Target, a DUF2190 domain-containing protein from Paenibacillus: MQIVRSGKNADNVPIIVWLAMADSQTIAYGDLIQINGTSRKGEAAVAASTTIVGIAQQAITTTTATAADVIPVAIVRREVVRMAVSQAGTKKTFADTDKYTTAYDLLNKTSIAPDDTTGGMCYVQAYDNTNNTVDVIFADANLANVG

Starting design, a 71-residue minibinder: MPEYSERQRRQLIQSQIDYYRREADDPNASPEDREFARKAARFLRNAIGSSRSLLEIHQELKKLYEEFARQ

Predicted starting complex, target first:
């Protein structure tokens, strides 16, 4: 995933927060990060998340996490984010009637599920059905308040 | 890890220093976590002026923790 703004300004500089990472994580650059509800540490985002933070700016692998296992995360609050669109389901594309008012769910830490609106938090701003990408805003209610 | 400009690299390392400084001063953190945070902030302050990559700095910070934890 990457932060984009309506294509007007290529030099978007996001707000960075450093997060301590949970145990048993395999994070790549560009993975979506949420807060683990028990440890209060960063972890890979999952479908129906209510604690989304942002996009990992550094890869990390943890087994037993230590105080050195912190990564920079680009906060997605009030940002337009470009995501991959899952091709696994029946619905594989977006249309103008899907924009702004329908909340689509994540498939996983890297992609949106166009046929899943249960527990959705992604609001479509634009789409590219040729390259299978979508530009979204995350619902505020599904973001962790990390600063 | 993507290639950052030298200015962006320094800003990122500075923000990591600020993270550990806040941890060092957090009364809710354990004494052990506060002590490591002081060592980590000192290490990063020295590293910001070097030519080391962000990956190298991360690996060195993990080694610093391992040495710290053996004491």

The site comprised target strand residues, including Ile16, Trp18 and Val70, and loop residues, including Tyr29, Gln57, Gln58 and the stretch from Thr66 to Asp69. The binder's first helix lay against the strands, while its second and third met that loop stretch. Every complex here was modeled, and every binding outcome was a prediction rather than a measurement.

## Step 1: Gln16Tyr, Lys62Arg, Tyr65Met

Following these substitutions, the binder was predicted to bind much more weakly. Originally, Gln16 lay against target Trp18, Lys62 formed a salt bridge with target Asp69, and Tyr65 covered target Thr66 and Ala67. The variant could not be placed reliably, so its new contacts were unknown. The starting sequence remained the working design.

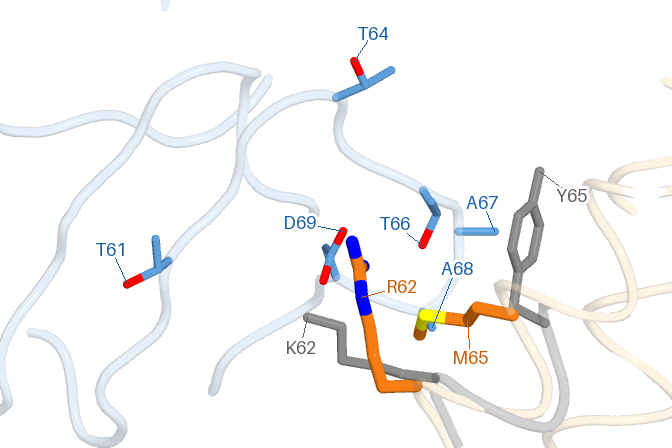
Lys62Arg and Tyr65Met overlaid on the earlier pose near target Thr66, Ala67 and Asp69, with old side chains gray, new ones orange and target residues blue. Only one of the repeated predictions is pictured each time, with dashes for its possible hydrogen bonds; the text follows the consensus of the predictions, so the two can differ.

## Step 2: Tyr19His, His58Arg

For this pair, the model expected binding to fall. In the third helix, Arg58 gained hydrogen bonds to target Gln58 and the Ala59 backbone, where histidine had only grazed the surface. In the first, His19 kept tyrosine's contact with target Trp18 but lost Val70. That lost nonpolar packing may have outweighed the polar gains.

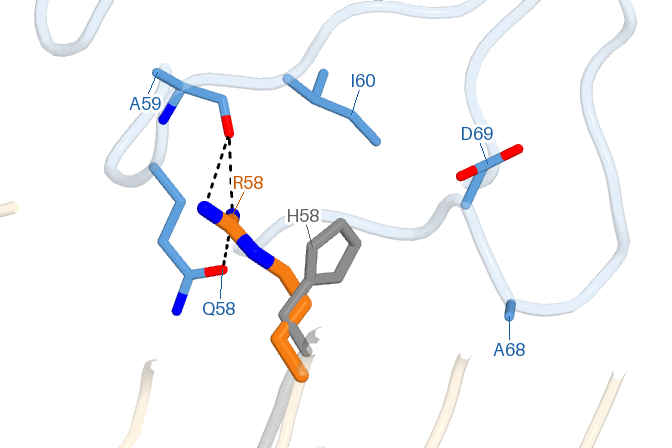
His58Arg beside target Gln58, Ala59 and Ile60.

## Step 3: Leu12Val, Gln16Leu, Leu61Phe

Introduced into the working design, these substitutions produced a large predicted loss in binding. Leu12 had nestled against target Ile16, Trp18 and Pro72, whereas Leu61 had only brushed target Ala68. The shorter valine might have underfilled the first patch, but no dependable pose emerged to confirm this.

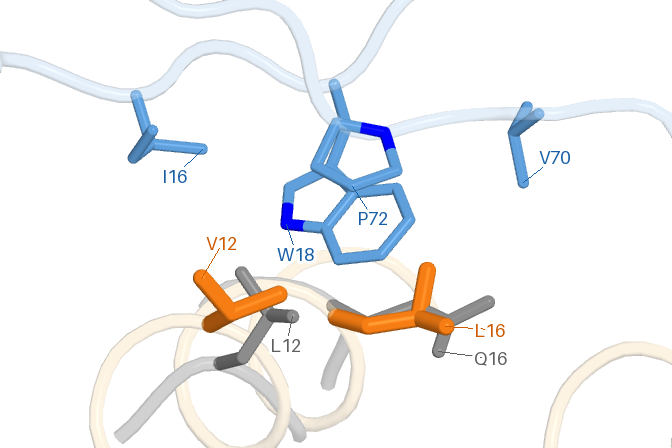
Leu12Val and Gln16Leu near target Ile16, Trp18 and Pro72.

## Step 4: Tyr20Gly, His58Tyr, Tyr65Leu

This variant was expected to bind far less tightly than the working design. Tyr20 had hydrogen-bonded to the target's Ala67 backbone and leaned on Val70. Glycine offers no side chain for either role and tends to destabilize helices, making it a plausible cause, although the new complex was too uncertain to interpret.

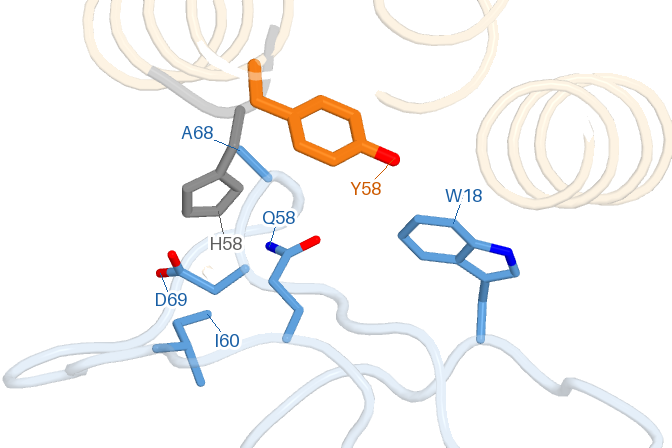
His58Tyr overlaid on the earlier pose near target Trp18, Gln58 and Ile60.

## Step 5: Leu12Met, Gln16Arg, Tyr20Trp

Following these first-helix changes, predicted binding was much weaker, and the binder found no clear position. The original residues had together covered the target's Ile16, Trp18 and Val70. Tryptophan, though aromatic, lacks the hydroxyl with which Tyr20 presumably reached the target backbone.

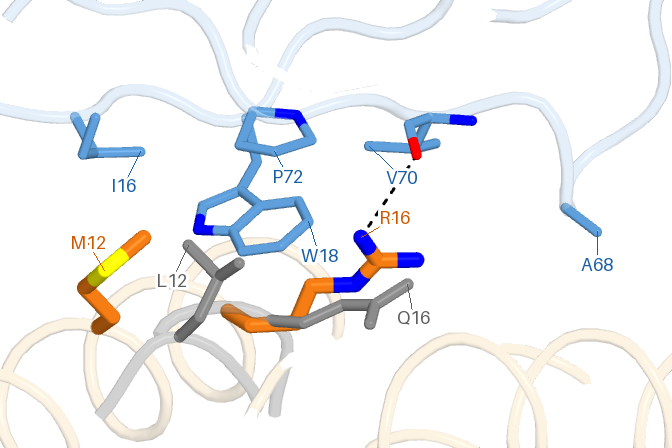
Leu12Met and Gln16Arg near target Ile16, Trp18 and Val70.

## Step 6: Phe36Met, Lys62Asn, Tyr65Leu

Here the model expected binding to fall steeply, and it gave no trustworthy complex. Phe36, in the second helix, had rested on target Ala67 and Ala68. The substitutions removed both aromatic rings from that loop, along with the charge facing target Asp69; any of these losses could have mattered.

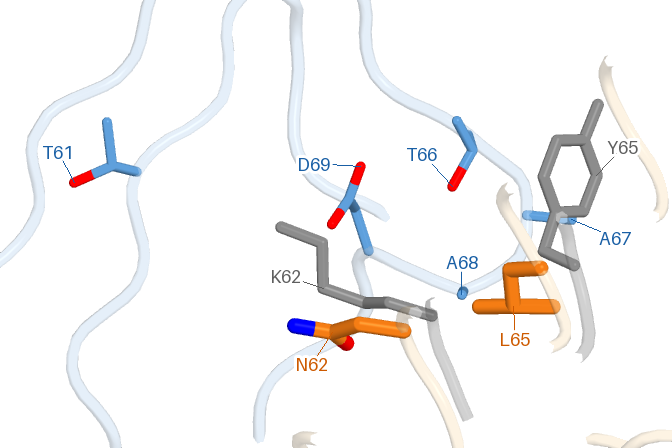
Tyr65Leu and Lys62Asn overlaid on the earlier pose near target Thr66, Ala67 and Asp69.

## Step 7: Leu12Phe, Ser15Asn, Tyr19Thr

In the working design, this set produced a large computed loss in binding. All three original residues had met target Trp18, Ser15 through a hydrogen bond. The new arrangement was unresolved, but phenylalanine may have crowded the strand, or threonine may have fallen short of target Val70.

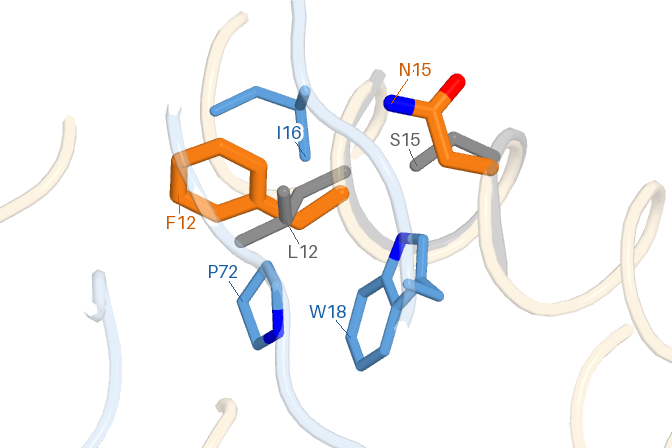
Leu12Phe and Ser15Asn overlaid on the earlier pose beside target Ile16, Trp18 and Pro72.

## Step 8: Tyr4Ser, Tyr19Leu, Tyr65Phe

The resulting variant was predicted to bind far less tightly, with no settled pose. Tyr4, in the binder's opening loop, had hydrogen-bonded to the target's Gln57 backbone, which serine might not reach. Retaining nonpolar side chains at binder positions 19 and 65 did not rescue the combination.

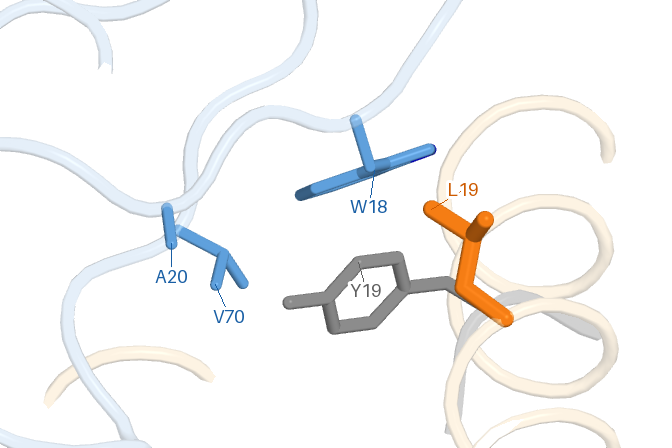
Tyr19Leu overlaid on the earlier pose near target Trp18, Ala20 and Val70.

## Step 9: Ser15Asp, Gln16Ile, Tyr20Trp

Following these substitutions, modeled binding weakened greatly, and the new contacts could not be established. Aspartate put a charge where serine had bonded to target Trp18, and isoleucine's branched side chain suits helices imperfectly. Tyr20Trp recurred from step 5, again with companions that obscured its own effect.

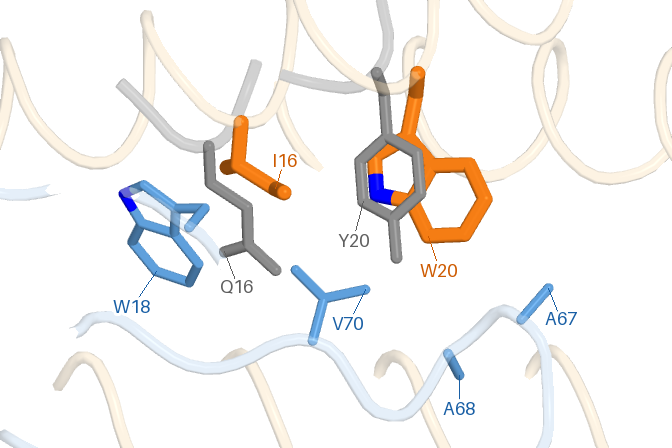
Tyr20Trp and Gln16Ile near target Trp18, Ala67 and Val70.

## Step 10: Ser15Asp, Phe36Val, Tyr65Trp

For this combination, the model expected a severe fall in binding. One ring facing the target's Thr66 to Ala68 stretch was removed and the other enlarged. The fit against these small residues may have suffered, but the pose was unreliable and Ser15Asp could equally have contributed.

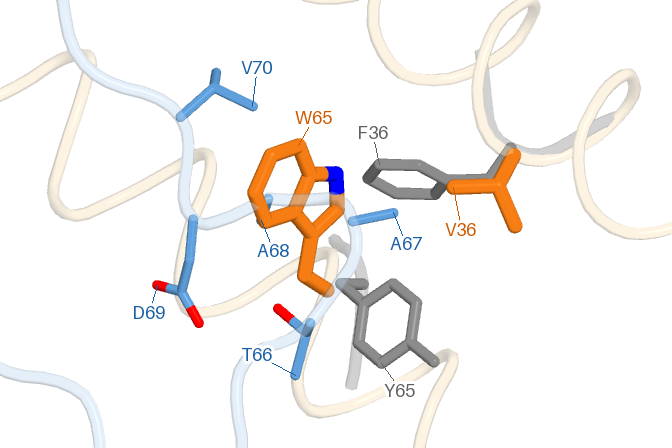
Tyr65Trp and Phe36Val overlaid on the earlier pose beside target Thr66, Ala67 and Ala68.

## Step 11: Pro2Val, Leu12Phe, Tyr19Ser

Introduced together, these changes produced a large predicted loss and no credible complex. Pro2 had lain against target Tyr29, a common pairing of proline with an aromatic ring. As in step 7, binder position 12 grew while position 19 shrank, possibly spoiling the fit along the strands.

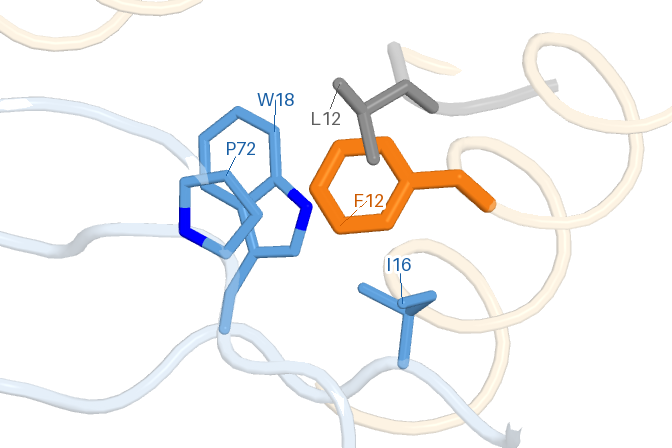
Leu12Phe near target Ile16, Trp18 and Pro72.

## Step 12: Leu12Phe, Tyr20Lys, Tyr65Trp

This variant was expected to bind far less tightly, and its placement remained uncertain. Lysine replaced the ring beside target Val70 with a flexible, charged chain. Leu12Phe had now accompanied three large losses, suggesting, without proving, that leucine better suited the patch around target Ile16.

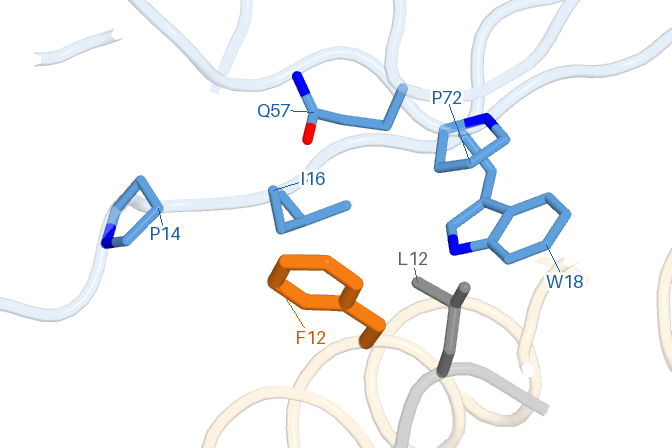
Leu12Phe near target Pro14, Ile16, Trp18 and Pro72.

## Step 13: Gln16Leu, Lys62Phe

Following this pair, the binder was predicted to bind more strongly, and the variant became the working design. Leu16 lay against target Trp18 as glutamine had, probably a better nonpolar match for the indole ring. Phe62 gave up the salt bridge and rested on target Ala68 and Asp69.

Other contacts shifted. Binder Leu54 and His58 reached target Trp18, and His58 hydrogen-bonded to the target's Val70 backbone. The side chains of Leu12 and Tyr19 no longer packed against Trp18, and Tyr65 left target Ala67. Neither substitution could be credited alone, but Gln16Leu was evidently tolerable without its step 3 companions.

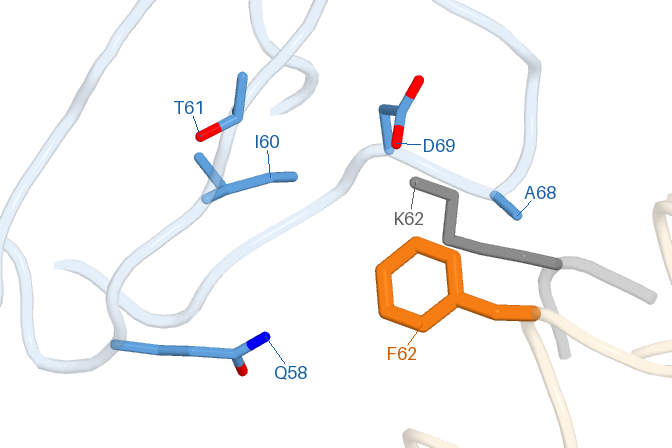
Lys62Phe beside target Ile60, Ala68 and Asp69.

## Step 14: Met1Gly, Ser15Leu, His58Tyr

For these substitutions, the model expected binding to rise, and all were carried forward. Tyr58 preserved histidine's packing against target Trp18 and Gln58 and its bond to the Val70 backbone, but not the bond to Gln58. Gly1 lost methionine's contact with target Gln58, Leu15 only skimmed target Ile16 and Trp18 where serine had made a hydrogen bond, and binder Leu54 left Trp18.

These contacts did not explain the gain. Tyrosine's larger ring or leucine's preference for helices might have helped.

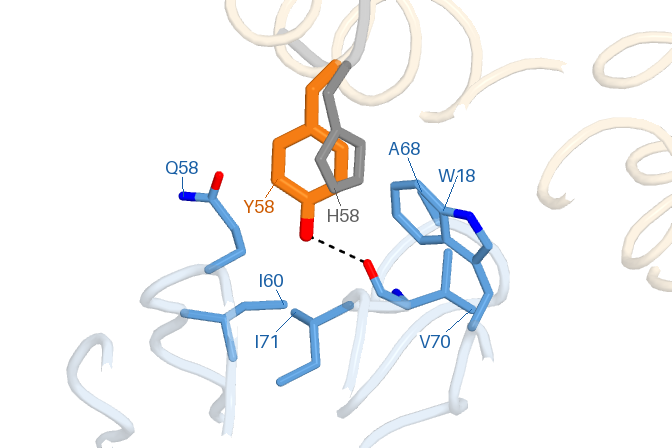
His58Tyr among target Trp18, Gln58 and Val70.

## Step 15: Leu16Met, Asp33Leu

Introduced into the working design, this pair produced a large predicted loss in binding and was discarded. No reliable pose was obtained. Flexible methionine may have fitted target Trp18 less well than leucine. Alternatively, Asp33, which had only grazed target Ala67, may have supported the start of the binder's second helix.

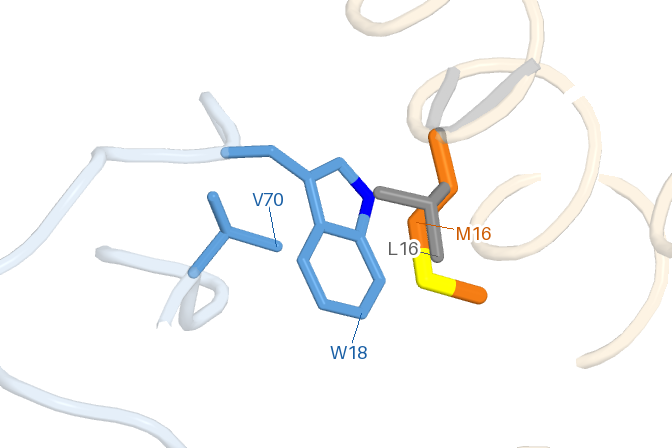
Leu16Met overlaid on the earlier pose near target Trp18 and Val70.

## Step 16: Ala29Asn, Leu55Ala, Phe62Arg

This variant was expected to bind more tightly, and it became the working design. Where phenylalanine had simply rested on the loop, Arg62 formed a salt bridge with target Asp69 and a hydrogen bond to the Ala68 backbone. Binder positions 29 and 55 had no persistent target contact before or after. Arginine, whose guanidinium group can serve several acceptors at once, was thus the likeliest contributor, though it was not tested alone and had accompanied a loss in step 1.

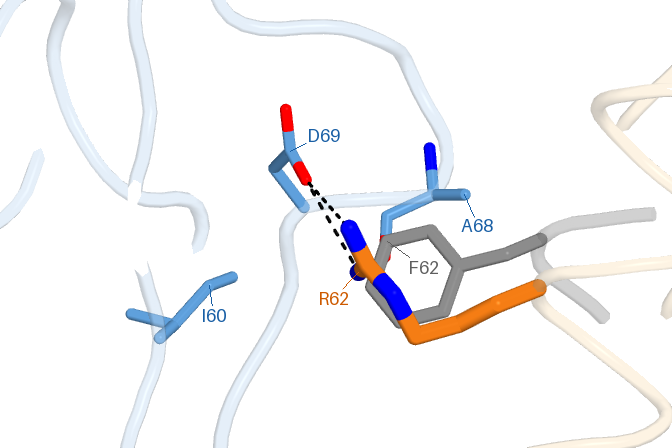
Phe62Arg beside target Ile60, Ala68 and Asp69.

## Step 17: Lys39Ile, Phe68Leu

Following these substitutions, the binder was predicted to bind about as strongly as before. Neither position, in the second and third helices respectively, engaged the target consistently with either side chain, which probably explained the indifference. The working design was kept.

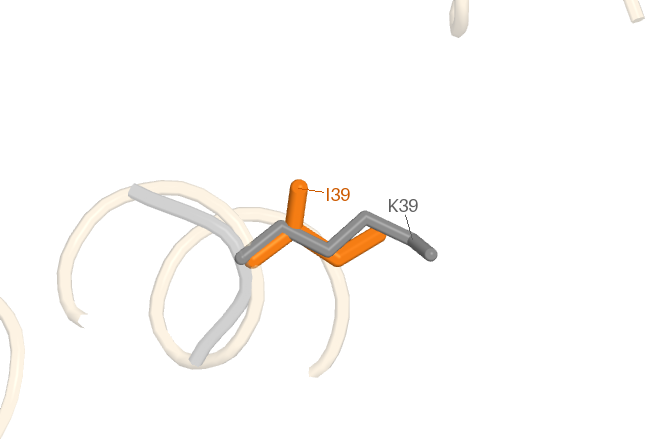
Lys39Ile, with no target residue near enough to be drawn.

## The resulting design

The best design came from step 16. It carried Met1Gly, Ser15Leu, Gln16Leu, Ala29Asn, Leu55Ala, His58Tyr and Lys62Arg, had a confidently modeled interface, and was predicted to bind far better than the starting design.

Final sequence: GPEYSERQRRQLIQLLIDYYRREADDPNNSPEDREFARKAARFLRNAIGSSRSLAEIYQELRKLYEEFARQ

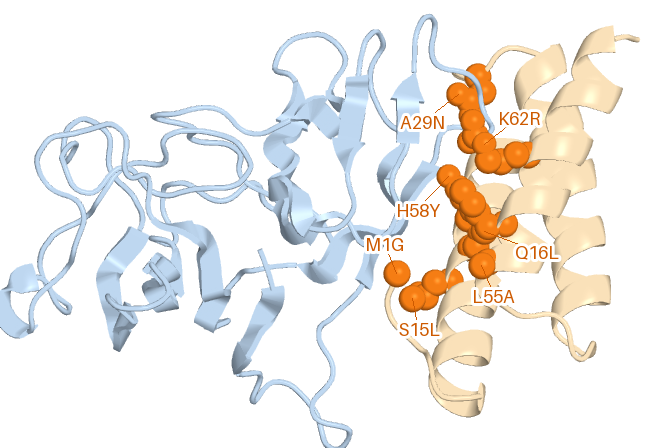
The whole final complex, with the target pale blue, the binder pale orange and side chains differing from the start as orange spheres.

On the strands, the predictions favored nonpolar cover: binder Leu12 against target Ile16, with a backbone hydrogen bond to Trp18; Leu16 against Trp18; and Tyr19 against Val70. At binder position 58 they favored tyrosine, which packed against target Trp18 and Gln58 while bonding to the Val70 backbone.

Along the target's loops, they favored rings over the small residues, with binder Phe36 on Ala67 and Ala68, and Tyr65 on Thr66 and Ala68. Binder Tyr20 bonded to the Ala67 backbone, and Pro2 met target Tyr29. At position 62, the best design used arginine to engage both target Asp69 and the neighboring backbone, although a charge there was not indispensable.

The predictions argued against resizing binder Leu12, replacing the aromatic residues at 19, 20, 36 and 65, or putting aspartate at 15. Every such variant was expected to bind more weakly, but each carried other substitutions, so these cautions applied more firmly to the combinations than to any single residue.